An exposed strand edge beside a helix poses a double chemical problem: a binder must pair with backbone groups that water would otherwise satisfy, while accommodating a mixture of charged and nonpolar side chains. Acylphosphatase-2 presents such a site, here to a 124-residue nanobody. All structures are predicted, and every binding outcome is computed from them rather than measured.

Target sequence: MSALTKASGSLKSVDYEVFGRVQGVCFRMYTEEEARKLGVVGWVKNTSQGTVTGQVQGPEDKVNAMKSWLSKVGSPSSRIDRTKFSNEKEISKLDFSGFSTRY

Starting nanobody, numbered sequentially rather than by an antibody scheme: DVQLVESGGGLVHPGGSLRLSCAASGRTFNIPIMGWFRQAPGKDREFVAAIVLSGGTTYYADSVQGRFTISRDNDKNSVYLQMNSLKPEDTAVYYCAARQVSRYGDEYYSKEYWGRGTQVTVSS

In the starting model, CDR3 runs along the target strand, with binder D106, Y108 and S110 forming backbone hydrogen bonds to target F85, T83 and D81, respectively. Binder P32, V52, Y59, R99 and V101 meet the neighboring helix around target K72 and V73. Each step mutates the reference, meaning the best design so far, and is compared with it.

The first step is V101L+D106L; relative to the reference, predicted binding deteriorates sharply. Before the change, binder V101 rests against target K72, and D106 pairs with the backbone of target F85. The variant has no reliable placement, so the effect of extra bulk at 101 cannot be separated from that of losing a polar side chain at 106.

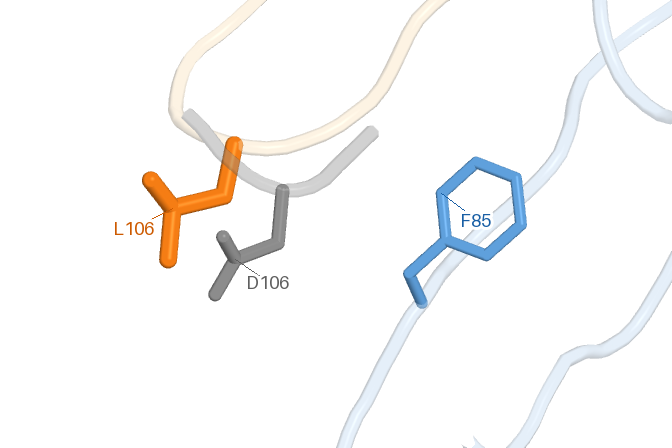
Binder D106L beside target F85, with the old side chain gray, the new one orange and target residues blue. Throughout, dashed lines are the polar contacts of just the one model drawn; the text counts only contacts that most of the models share.

The predicted affinity of D106S+Y108D comes out far behind the reference. Binder Y108 lays its ring against target S71 and F85 while its backbone pairs with target T83. Aspartate would offer a charge in place of that broad surface, a plausible cost, but no dependable complex emerges and the serine at 106 may also contribute.

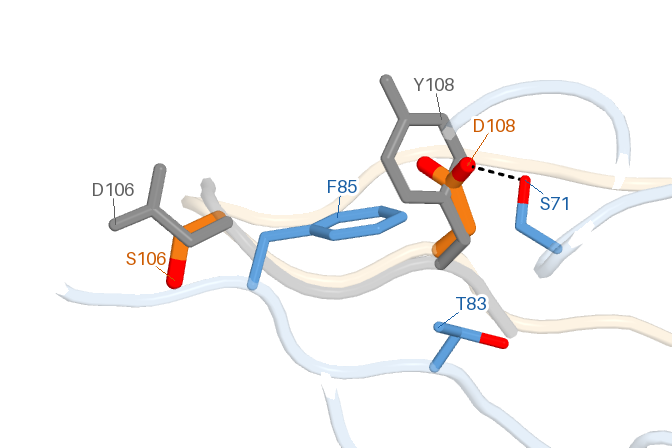
Binder Y108D and D106S with target S71, T83 and F85.

Once R103Q+D106N is introduced, the nanobody becomes a tighter binder in the prediction. Binder N106 keeps the backbone hydrogen bond to target F85 and now also packs against that residue, perhaps because a neutral amide suits an aromatic neighbor better than a carboxylate does. Position 103 makes no consistent target contact as either arginine or glutamine, though an indirect contribution remains possible. Both mutations enter the reference.

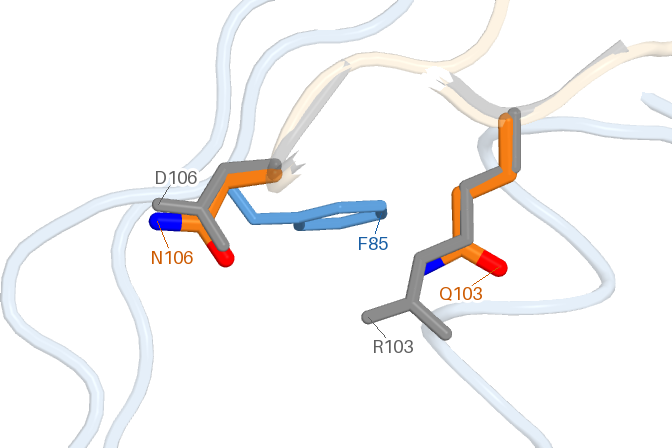
Binder D106N and R103Q, shown with target F85.

The next step makes the change V101P+N106S, and the computed outcome is a steep decline. Proline constrains the loop where valine meets target K72, and serine shortens the side chain that lies against target F85. Either could unsettle CDR3, but the model cannot place this variant well enough to tell.

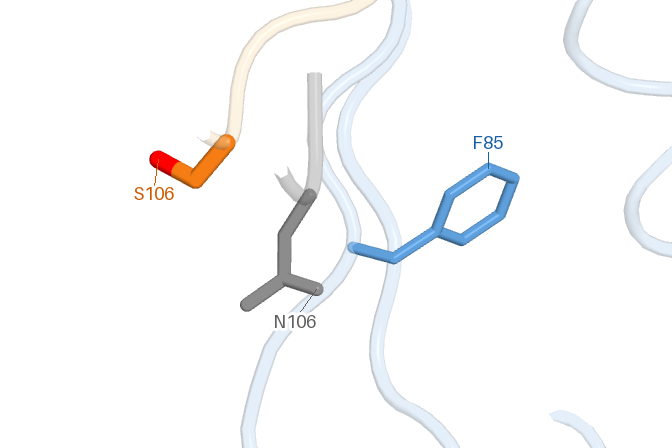
Binder N106S beside target F85.

With E107K, predicted binding deteriorates greatly. Binder E107 forms a salt bridge with target R82 and lies against target K84. Lysine would put a positive charge beside these basic residues, and the switch from attraction to repulsion probably explains why no convincing bound arrangement is found.

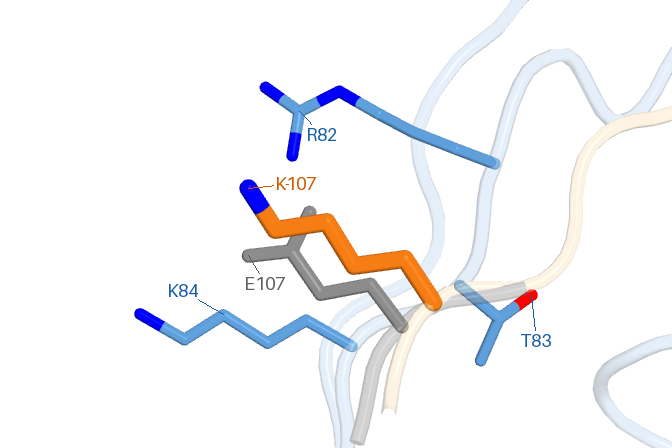
Binder E107K with target R82, T83 and K84.

Set against the reference, V101E comes out far behind in modelled affinity. Glutamate might seem a natural partner for target K72, yet the valine's contact gives way to no trustworthy complex. Much of a lysine side chain is hydrocarbon, so this position may need compact nonpolar packing more than an opposite charge.

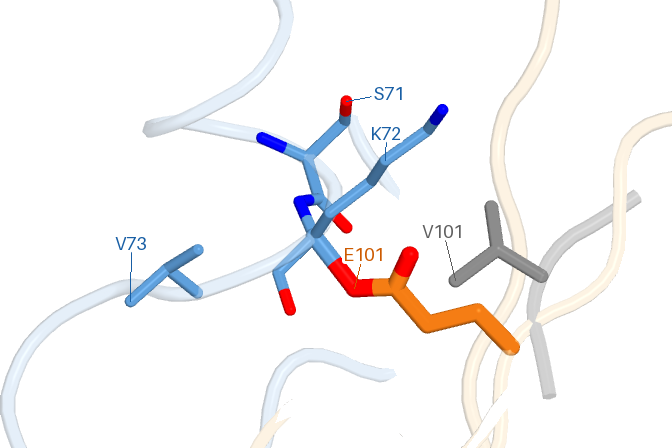
Binder V101E with target S71, K72 and V73.

Introducing S110A yields a binder predicted to be tighter. Binder A110 preserves the backbone hydrogen bond to target D81, although the serine's additional packing against D81 goes. The contacts do not explain the gain; possibly a methyl group is easier to shield from water here than a hydroxyl. A110 is carried forward alongside Q103 and N106.

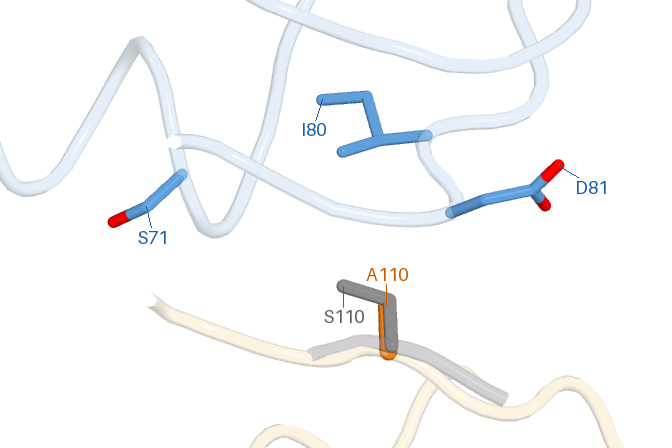
Binder S110A with target S71, I80 and D81.

The binder then receives P32F+A110S, and the expected result is a large decline in binding. In the reference, P32 touches target K72 and A110 pairs with target D81, whereas the variant cannot be placed with confidence. Because A110S merely restores the previous reference, which does dock, the bulky phenylalanine beside the helix is the likelier main cause.

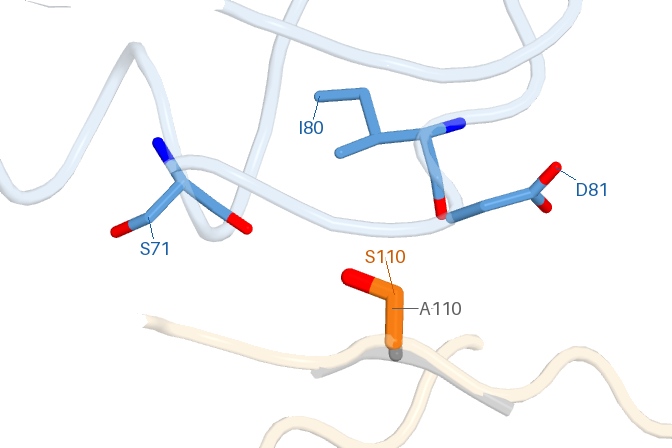
Binder A110S with target S71, I80 and D81.

For R99F+Y108V, computed binding deteriorates severely. Binder R99 donates hydrogen bonds to the backbone of target K72, V73 and S78, which a phenylalanine side chain cannot do. Valine at 108 also lacks the tyrosine's reach across target S71 and F85. With no reliable structure for the variant, the loss belongs to the pair.

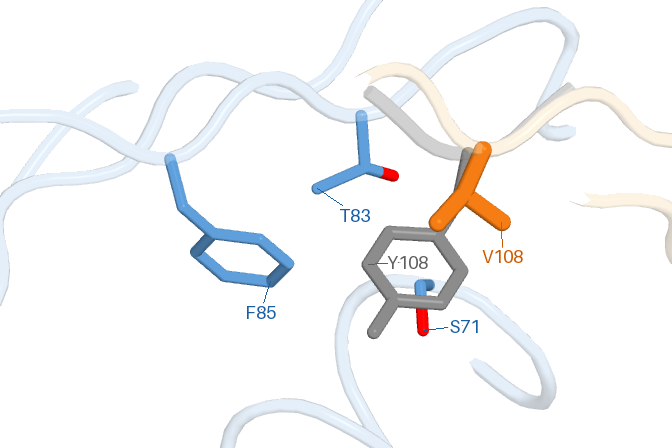
Binder Y108V with target S71, T83 and F85.

The predicted affinity of P32V falls far behind the reference. Valine still touches target K72, as proline does, but elsewhere binder V52 leaves target V73, and binder Y59 loses its hydrogen bond to target W69 and its contact with target P76. Proline may therefore matter for the shape it gives CDR1, beyond what it touches directly.

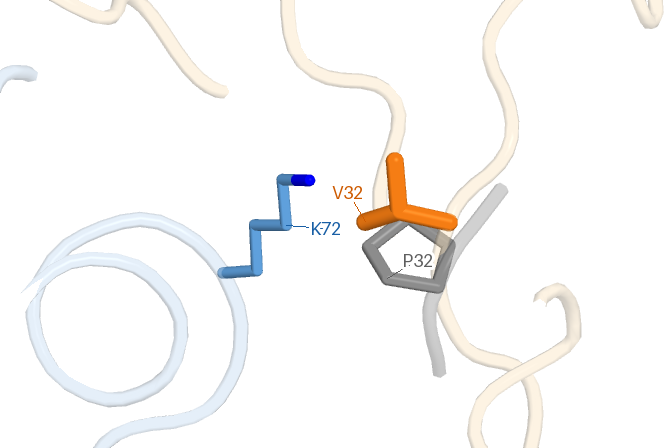
Binder P32V beside target K72.

Once I33L is introduced, the nanobody is predicted to bind neither appreciably tighter nor weaker. Binder I33 only grazes target K72 and V73, while leucine, branching farther from the backbone, settles against V73. The closer nonpolar contact brings no clear benefit by itself, and the reference keeps isoleucine.

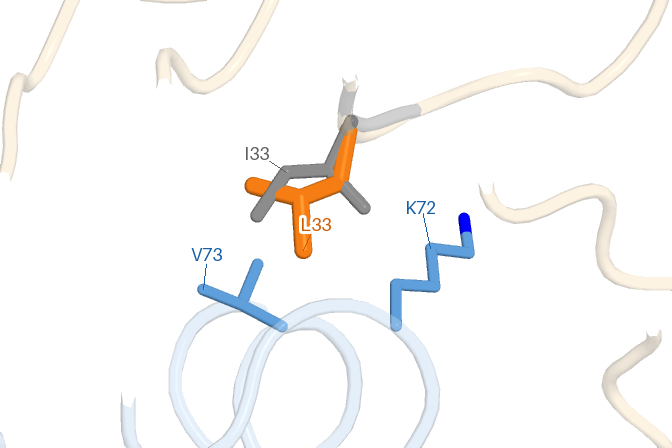
Binder I33L with target K72 and V73.

The mutation R99D follows, and modelled binding declines steeply. The arginine's hydrogen bonds reach the target backbone at K72, V73 and S78, where the helix gives way to a loop. Aspartate is short and cannot donate to carbonyl oxygens, and the variant has no well-defined bound position. Phenylalanine also lacks a side-chain donor, so both replacements are consistent with a need for one.

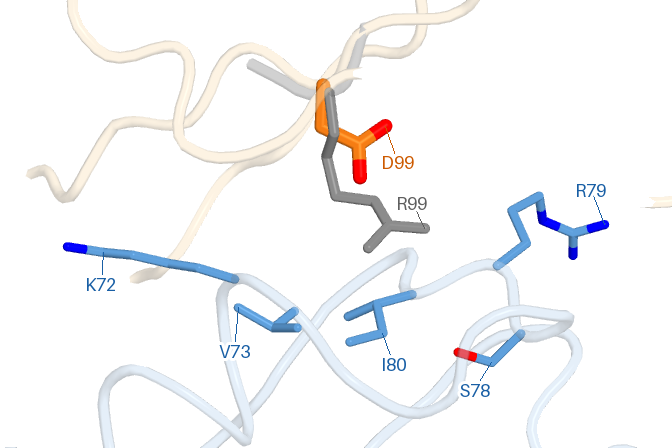
Binder R99D with target K72, V73, S78, R79 and I80.

With I33L+E112D, predicted binding improves on the reference. Binder L33 again packs against target V73, and binder R99 gains packing against target K72. Binder E112 only brushes target S78 and R79, and the shorter D112 only brushes R79. Since I33L alone is about neutral, E112D appears to contribute, independently or together with leucine, although its own contacts do not show how.

This variant also loses the same V52 and Y59 contacts as P32V, so those losses alone are unlikely to explain that earlier decline. Both L33 and D112 join the reference.

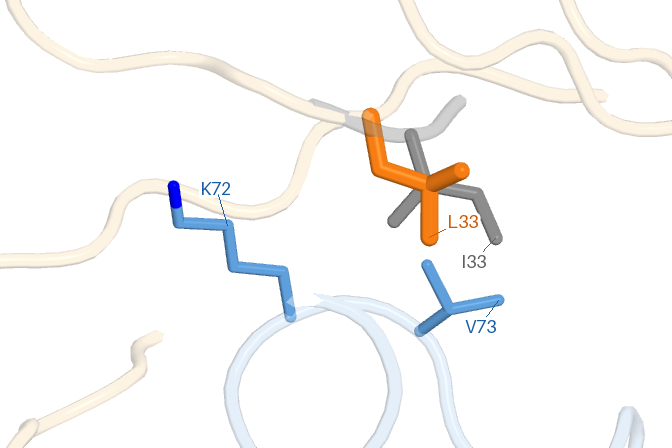
Binder I33L beside target K72 and V73.

The computed affinity of Y109F comes out about even with the reference. Either ring lies against target R82, suggesting that the aromatic surface supplies the contact and the hydroxyl adds little. The reference retains Y109.

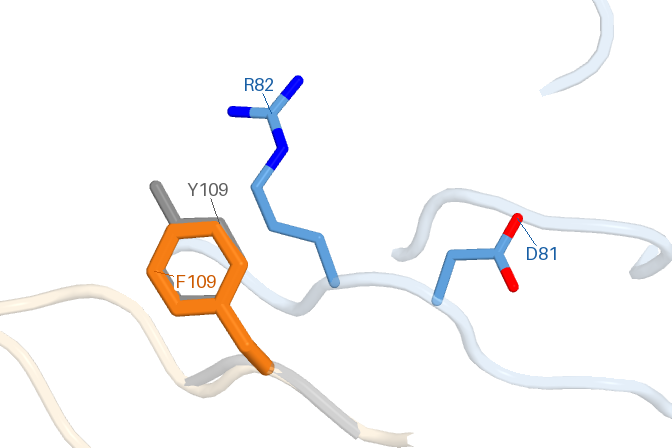
Binder Y109F with target D81 and R82.

Introducing L33M+V101D makes the nanobody a much weaker binder in the prediction. The contacts of L33 with target V73 and of V101 with target K72 vanish as the nanobody docks differently. Binder M33 now touches target L4, while D101 forms a salt bridge with target K62 but sits near the like charge of target D61. The result echoes V101E in suggesting that an acid is unwelcome at 101, though methionine may share responsibility.

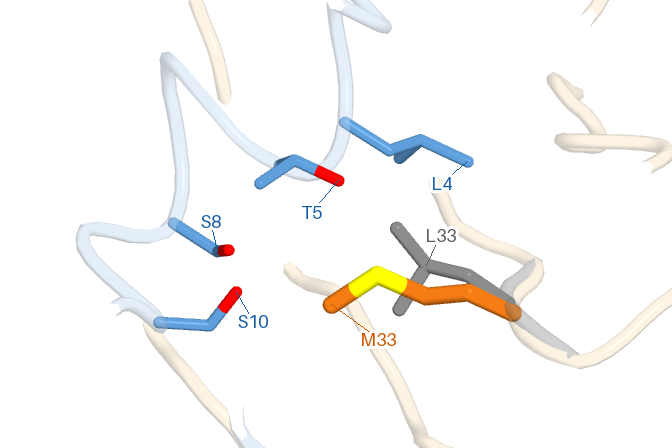
Binder L33M with target L4, T5, S8 and S10.

The change P32R+E107D brings a large predicted decline. Arginine replaces a rigid proline and brings positive charge near target K72. Aspartate keeps the negative charge at 107 but may be too short to preserve the salt bridge to target R82. No credible complex is available to distinguish these explanations.

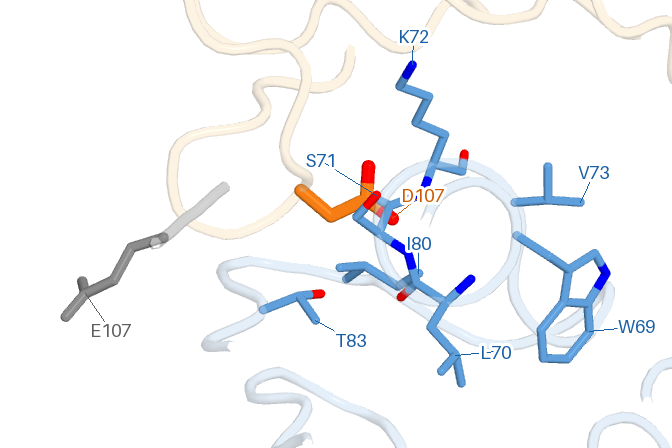
Binder E107D with target residues including W69, S71, K72, V73, I80 and T83.

For Y59R, modelled binding deteriorates greatly relative to the reference. Binder Y59 rests on target V73, and with arginine the nanobody has no dependable placement. A flexible, charged side chain is probably a poor substitute for an aromatic ring against this nonpolar part of the helix.

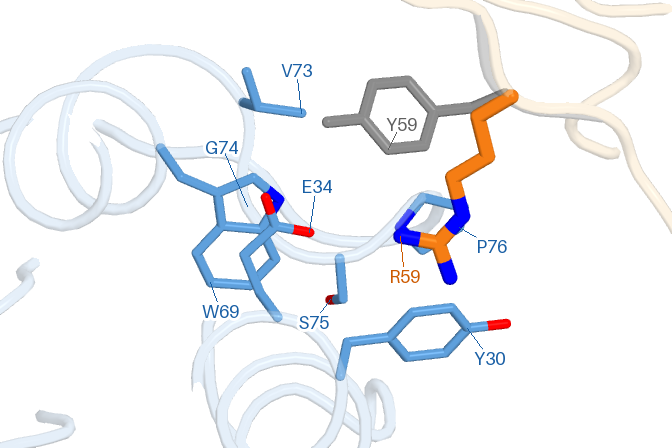
Binder Y59R with target residues including E34, W69, V73 and P76.

The best design overall is I33L+R103Q+D106N+S110A+E112D. It is predicted to bind far better than the starting nanobody, with moderate confidence in the modelled interface.

Final sequence: DVQLVESGGGLVHPGGSLRLSCAASGRTFNIPLMGWFRQAPGKDREFVAAIVLSGGTTYYADSVQGRFTISRDNDKNSVYLQMNSLKPEDTAVYYCAARQVSQYGNEYYAKDYWGRGTQVTVSS

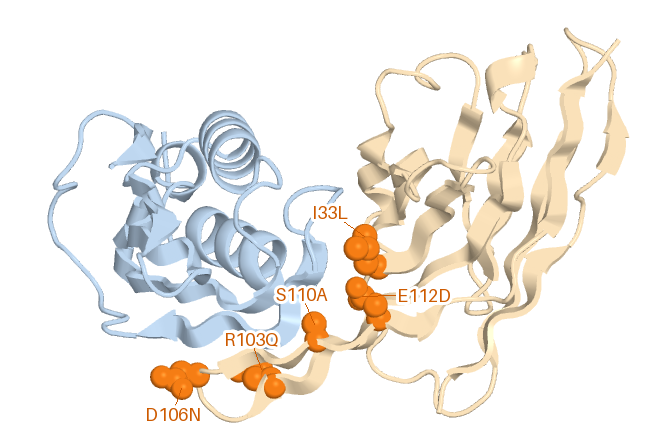
The whole final complex, with the target pale blue, the binder pale orange and side chains that differ from the start as orange spheres.

The predictions favor a binder whose CDR3 pairs its backbone with target D81, T83 and F85 and matches the side chains along that strand. That means asparagine at 106 against target F85, a preference established only together with Q103, and glutamate at 107 for target R82 and K84. It also means keeping tyrosine at 108 over target S71 and F85, tyrosine or phenylalanine at 109 against target R82, and alanine at 110, which touches target I80 in the final model.

At the helix, the predictions favor compact P32 and V101 against target K72, R99 donating hydrogen bonds to the target backbone, and Y59 against target V73, with framework F47 resting on nearby target P76. Binder L33 also meets V73 and is favored in combination with D112. The clearest things to avoid are positive charge at 107, an acid at 99 or 101, arginine at 59 and replacement of the proline at 32.